# Tuning a minibinder against an HK97 gp10 family phage protein

The target, an HK97 gp10 family phage protein: MYQIEIKGFAEFSRNLERAGGELEKKLNVAINKSISEISRNAKLKTPVRSGNLVKGYRTKYGNLEGVLANIVIYAPYVEYGTKRFSGRFYLKKGIELSMGKIESHFSKALDDVVVRISQL

The starting design, a 70-residue minibinder: MPVAVILEPEPSPNRVSDRVRYVRYIDEDGRVVEAYAIYLGGDLWAIILVVDPDGRAREVRIAPVRFRRR

The two are predicted to dock like this:
Amino acid sequence: MYQIEIKGFAEFSRNLERAGGELEKKLNVAINKSISEISRNAKLKTPVRSGNLVKGYRTKYGNLEGVLANIVIYAPYVEYGTKRFSGRFYLKKGIELSMGKIESHFSKALDDVVVRISQL
Amino acid sequence: MPVAVILEPEPSPNRVSDRVRYVRYIDEDGRVVEAYAIYLGGDLWAIILVVDPDGRAREVRIAPVRFRRR
């Protein structure tokens, strides 16, 4: 199960209503950019020998949520490896390569909203 | 479905390389999950789930959460 407790999400949503939805819009942009960055870098690290592995990426976007998945059944075995071969860790490498930009996208989103609200 | 998870990263809000923590935790179903947590300020974190260790399809999920120690 790949889920995180969402207590902060509910409290966060109430704060968004106070701010008039601007933070929600900025964070949705940051999420979209972050998923795109991870997808690009993960694809660059994905082994091409497997044929269909790179074609298995799917994205879903919801409000304040982005998901990147690889729907190929054998994707976990290529990522982690088996007794017969070493893991490639293409998704992990893609995330790590993206980390600086992801951090910048979220920091910028929050900074922009804080500045706007404090201009009173 | 939401799963209750408690993450206890140590924040370092003023350095870009120090805002990210790699964490391993046990979800409500008893599974080991690996994630990256990005500190956004205050008690707000963005969570990037990395991998399902039980061999299912891999997901990366990004959502803002508030984190509580304990």

The site combines an exposed strand edge with a largely hydrophobic helical surface. The binder's fifth strand and the loop before it form backbone hydrogen bonds with target G66, L68 and N70, while side chains from the binder's sheet rest against target helix residues including I31, I35, L91, I95, M99 and F106.

All structures and binding outcomes here come from computation, not from experiment. Each step makes one or more substitutions in the incumbent, the best design so far.

## The edge strand and the sheet beside it

The first step is V60I, and predicted binding is improved. Binder position 60 lies on the fifth strand, where valine pairs its backbone with target L68 and touches target L91 and I95. Isoleucine preserves these interactions and adds packing against target I38 and L68. The pose shifts at the cost of some contacts elsewhere, but the extra carbon plausibly fills spare room in this design while keeping a branched shape that suits a strand. This variant becomes the incumbent.

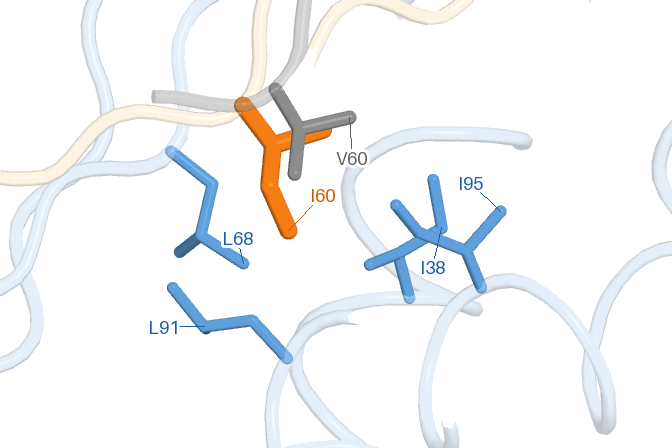
V60I, with the old side chain in gray, the new one in orange, and target I38, L68, L91 and I95 in blue. In every panel, a dashed line is a polar contact in that particular model; the discussion ignores those that don't recur across predictions.

E10R+A46V is expected to be a weaker binder. Binder loop position 10 makes no lasting target contact with either side chain. On the fourth strand, alanine and valine both meet target F106, but the pose moves, and binder I62 and R61 lose their packing against target I31 and E65, respectively. Valine may be too bulky here, although its effect is not isolated.

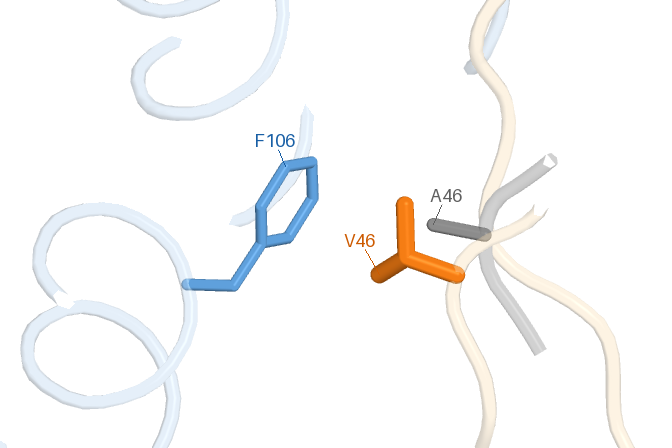
A46V beside target F106.

With G42F, predicted binding is reduced. This binder loop glycine only grazes target F9 and F12, and the new ring finds no stable partner despite those aromatic neighbors. The binder repositions, trading contacts around target E103 and losing the packing of its R61 against target E65. The loop may depend on glycine's backbone freedom.

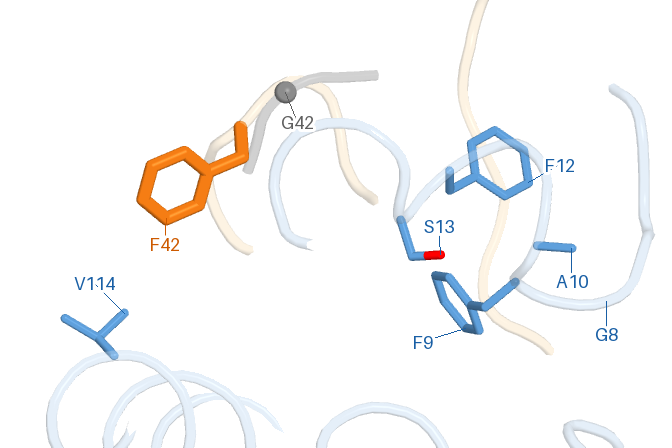
G42F near target F9, F12, S13 and V114.

P9F+I62M+R66E greatly reduces predicted binding. In the incumbent, binder P9 touches target Y2, binder R66 has no regular partner, and binder I62 nestles among target I31, S34, I35 and F106 while bonding to the backbone of target G66. The variant cannot be placed reliably, so its contacts are unknown. Replacing the well-enclosed isoleucine with flexible methionine is a reasonable suspect, but the other substitutions may contribute.

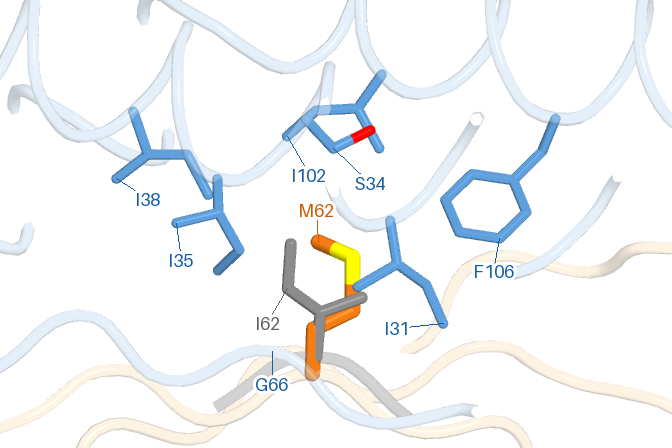
I62M among target I31, S34, I35, G66 and F106.

The next step, L40F, gives what is expected to be a weaker binder. Leucine on the binder's third strand lies against target F106 and L110. Phenylalanine keeps both and reaches target S107, and the shifted pose brings salt bridges from binder E34 and D43 to target K92 and K7, respectively. These gains do not explain the decline, and they show that a longer contact list need not mean a better fit.

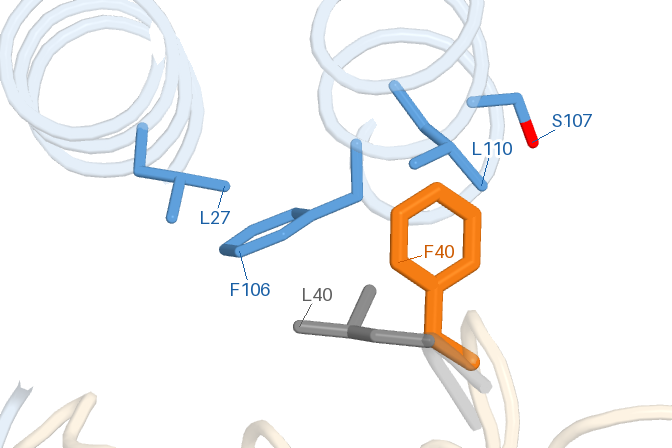
L40F with target L27, F106, S107 and L110.

## Polar contacts around the rim

Under L7M+E10Q+R61A, predicted binding is sharply reduced. Binder loop positions 7 and 10 have no persistent target contact before or after. Binder R61, on the fifth strand, forms a salt bridge with target E65 and lies across target V67, whereas alanine only brushes target G66 and V67. Losing both charge pairing and packing is the likeliest cause, though R61A is not tested alone.

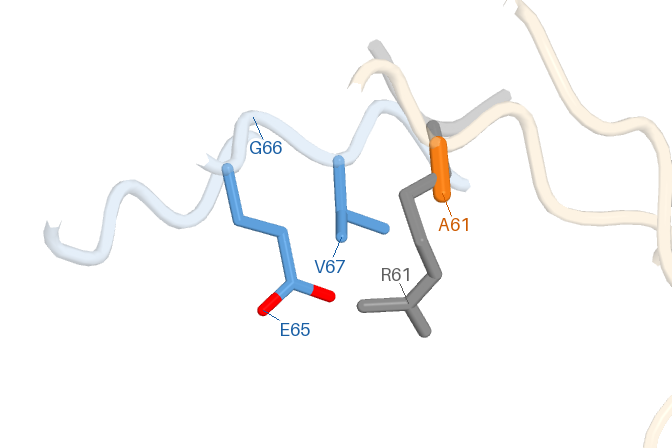
R61A opposite target E65, G66 and V67.

R69K leaves predicted binding essentially unchanged. Near the binder's C terminus, arginine donates a hydrogen bond to the backbone of target I4, and lysine holds no steady contact. Meanwhile, binder R58 gains a bond to the backbone of target I73. The terminal bond may be worth little, or the new one may offset it. The incumbent still carries only V60I.

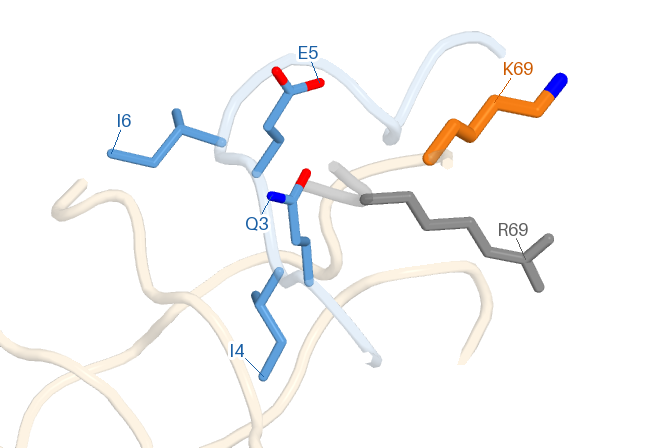
R69K alongside target Q3, I4, E5 and I6.

## The helix face around target I95 and M99

D27E+Y36D is expected to be a stronger binder. Binder position 27, on the second strand, does not engage the target in either form. On the third strand, Y36 covers target I95 and M99 and hydrogen bonds to target E96, while aspartate retains only the M99 contact. As the pose adjusts, binder I38 gains target E103 and binder I48 loses target I102. Removing the ring may let the sheet settle more comfortably, but the contacts alone do not account for the gain. Both substitutions pass into the incumbent.

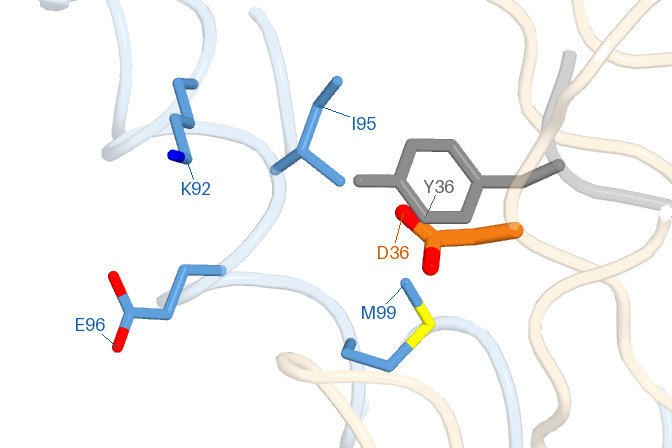
Y36D facing target K92, I95, E96 and M99.

I60F brings a large reduction in predicted binding. Isoleucine fits between target I38, L68, L91 and I95, and with phenylalanine no dependable bound arrangement emerges. Because this substitution stands alone, the loss belongs to binder position 60. A rigid ring probably overfills the pocket, right where the two backbones need to pair.

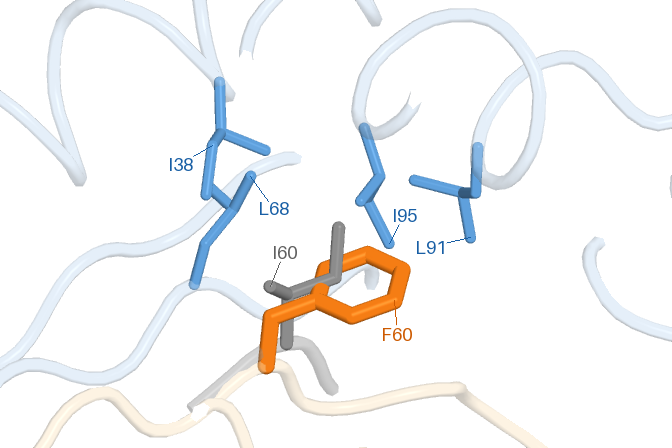
I60F amid target I38, L68, L91 and I95.

For L7V+I48V+I60M, predicted binding is reduced. Binder position 7 remains unengaged. Shortening I48 on the fourth strand turns its packing against target M99 into a glancing touch, while M60 keeps the isoleucine's contacts and extends to target I35. Thinner packing at 48, the cost of ordering a flexible methionine, or both could outweigh that extra reach.

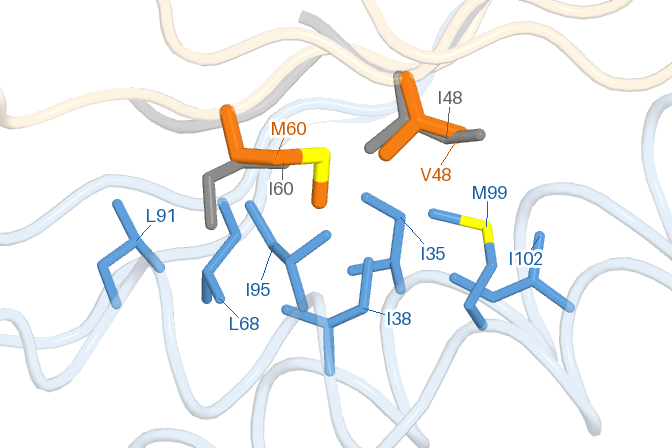
I60M and I48V with target I35, I38, L68, L91, I95, M99 and I102.

V16Q+I26Y+D36Y is expected to be a much weaker binder. Binder loop residue V16 sits against target M99 and G100, and glutamine gives up that hold. Binder position 26 has no stable contact either way. The restored Y36 recovers target I95 and the bond to target E96, yet the pose moves and binder R19 loses its bond to target S107. The lost nonpolar loop contact and the returning ring are both plausible contributors.

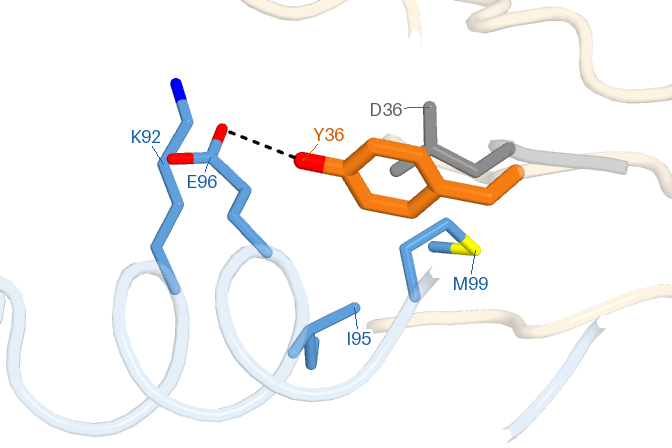
D36Y next to target K92, I95, E96 and M99.

Y22R+V50L+R58N improves predicted binding. On the binder's fourth strand, V50 scarcely reaches target I95, whereas the longer leucine packs against target L91. Binder N58 keeps the backbone bond to target N70 and rests on target P76, giving up the arginine's packing and hydrogen bond with target Y80. Binder position 22 has no steady partner in either form, and the bond from binder R19 to target S107 disappears. Better hydrophobic coverage by L50 is an appealing explanation, but the credit cannot be divided. All three join the incumbent.

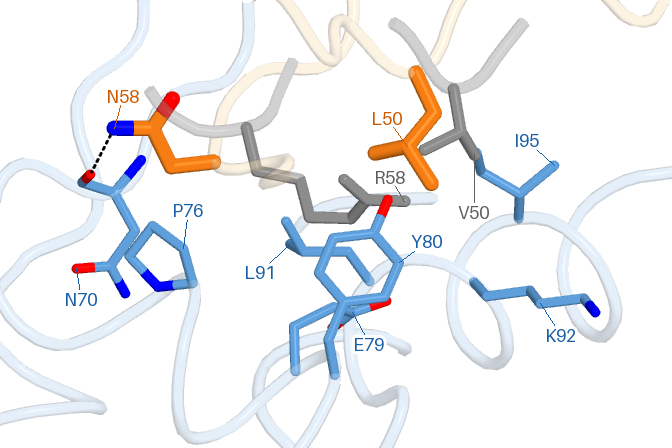
R58N and V50L with target N70, P76, Y80, L91 and I95.

After D36W, the design is expected to be a weaker binder. Tryptophan keeps target M99 and adds target K92 and I95. Binder E34 gains a salt bridge to that lysine, but binder R22 also ends up near it, bringing like charges together, and binder V16 loses target G100. Repulsion or crowding may cancel the added packing. Together with the tyrosine variants, this suggests that a large ring suits position 36 poorly.

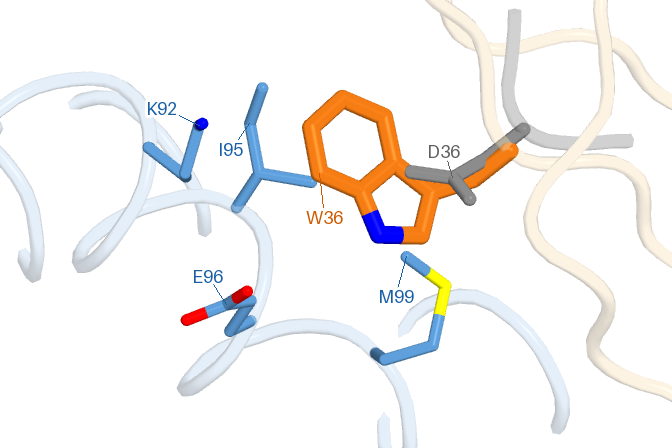
D36W against target K92, I95, E96 and M99.

With V16P+I60V, predicted binding is about the same, so the incumbent stays. Proline preserves the binder loop's contacts with target M99 and G100. Valine retains the backbone pairing but stops packing against target L68 and L91; binder L50 gains target I95, and binder I48 loses target M99. Isoleucine's earlier advantage may matter less with L50 nearby, or proline may compensate for its loss.

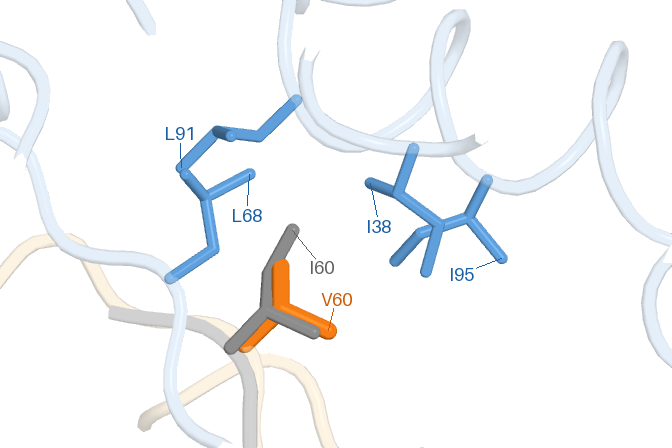
I60V among target I38, L68, L91 and I95.

## The flanking contacts and the central pocket

R19S+V20A+R21L reduces predicted binding. Binder position 19 only skims target E103 in either form, and position 21 has no lasting contact. The clearest difference is on the second strand, where V20 presses against target M99 and alanine hardly reaches it. Uncovering that methionine is the probable cost, although removing two positive charges could also matter.

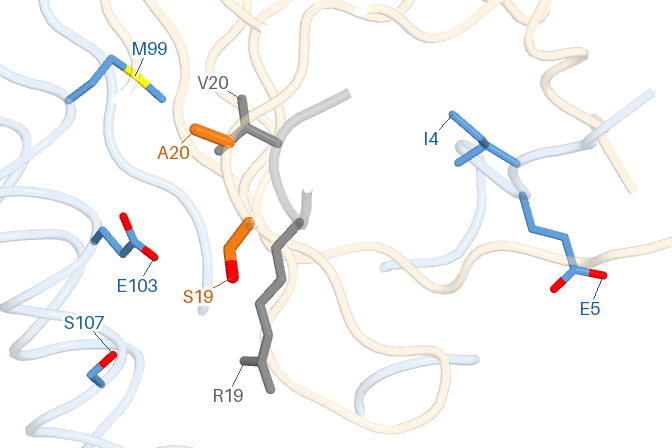
V20A and R19S near target M99, E103 and S107.

N14Y+P64I leaves predicted binding roughly level. Tyrosine touches target E96 and M99, just as the binder's loop asparagine does. On the fifth strand, isoleucine keeps proline's contacts with target L27 and L64 and adds target I31 and F106. It also forms a backbone hydrogen bond with target L64, consistent with gaining the amide hydrogen that proline lacks. The contacts do not reveal why these additions bring no net benefit, and the incumbent is retained.

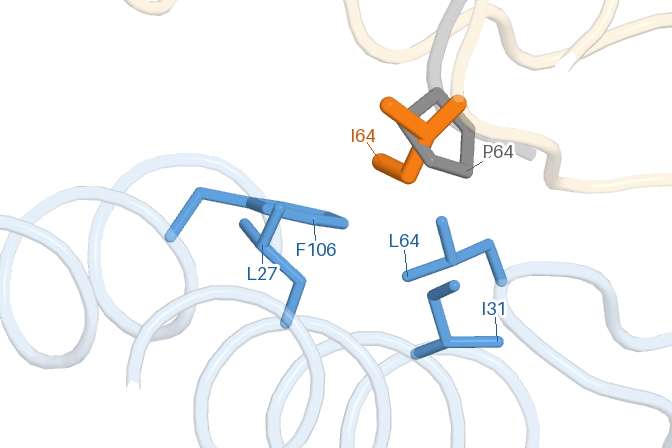
P64I with target L27, I31, L64 and F106.

P9V+I48Y+I60W is expected to be a far weaker binder. Binder position 9 has no steady contact here, and Y48 meets target I95 and M99 as isoleucine does. W60 keeps the backbone bond but loses packing against target I38 and L68, while binder L50 parts from target L91 and binder D36 from target M99. Tryptophan seems unable to sit as deeply as isoleucine, echoing I60F, though tyrosine may add to the crowding.

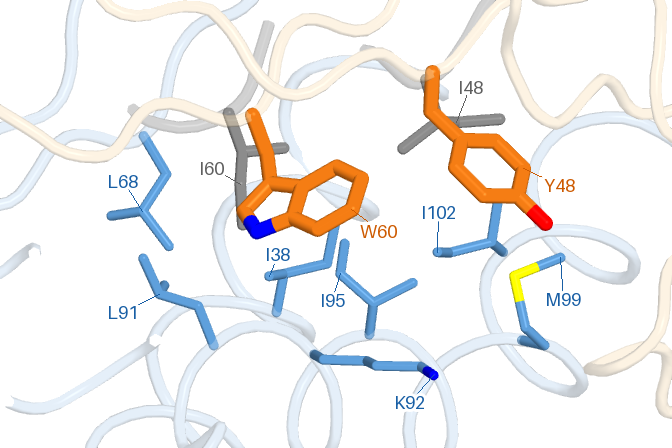
I60W and I48Y with target I38, L68, L91, I95 and M99.

## The interface as a whole

The best design is Y22R+D27E+Y36D+V50L+R58N+V60I. It is expected to be a much stronger binder than the starting design, and its interface is modelled with confidence.

Its sequence: MPVAVILEPEPSPNRVSDRVRRVRYIEEDGRVVEADAIYLGGDLWAIILLVDPDGRANEIRIAPVRFRRR

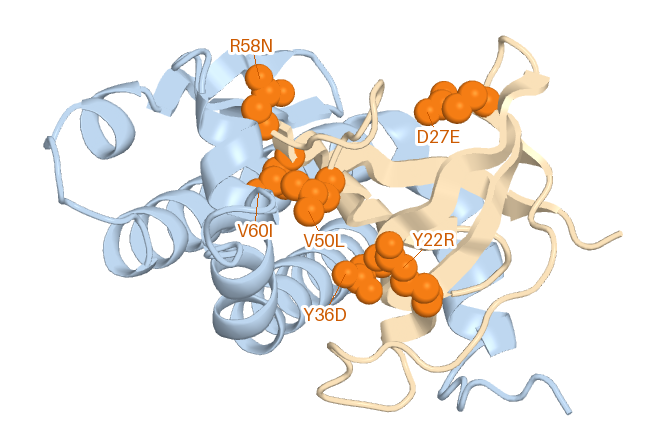
The final complex, with the target in pale blue, the binder in pale orange, and side chains that differ from the start as orange spheres.

The predictions favor a binder whose positions 58, 60 and 62 pair with the backbone of target N70, L68 and G66, with branched aliphatic side chains facing the helices. Isoleucine suits binder positions 60 and 62, and valine at 60 is tolerated alongside P16 and L50. Between them, arginine at 61 appears worth keeping for its salt bridge to target E65.

Around that strand, the favored binder places L50 on target L91, covers target M99 with I48, V20 and a compact nonpolar residue at 16, and meets target F106 with L40 and a small A46. It also has aspartate at 36 and asparagine at 58, though many of these preferences rest on combined substitutions. The clearest thing to avoid is aromatic bulk at binder positions 36, 40, 42 and 60, where a lone substitution reduces predicted binding in each case. Trimming the side chains at 20, 48 or 61 also accompanies predicted losses. Overall, the predictions favor side chains sized to the available space over those that simply touch more of the target.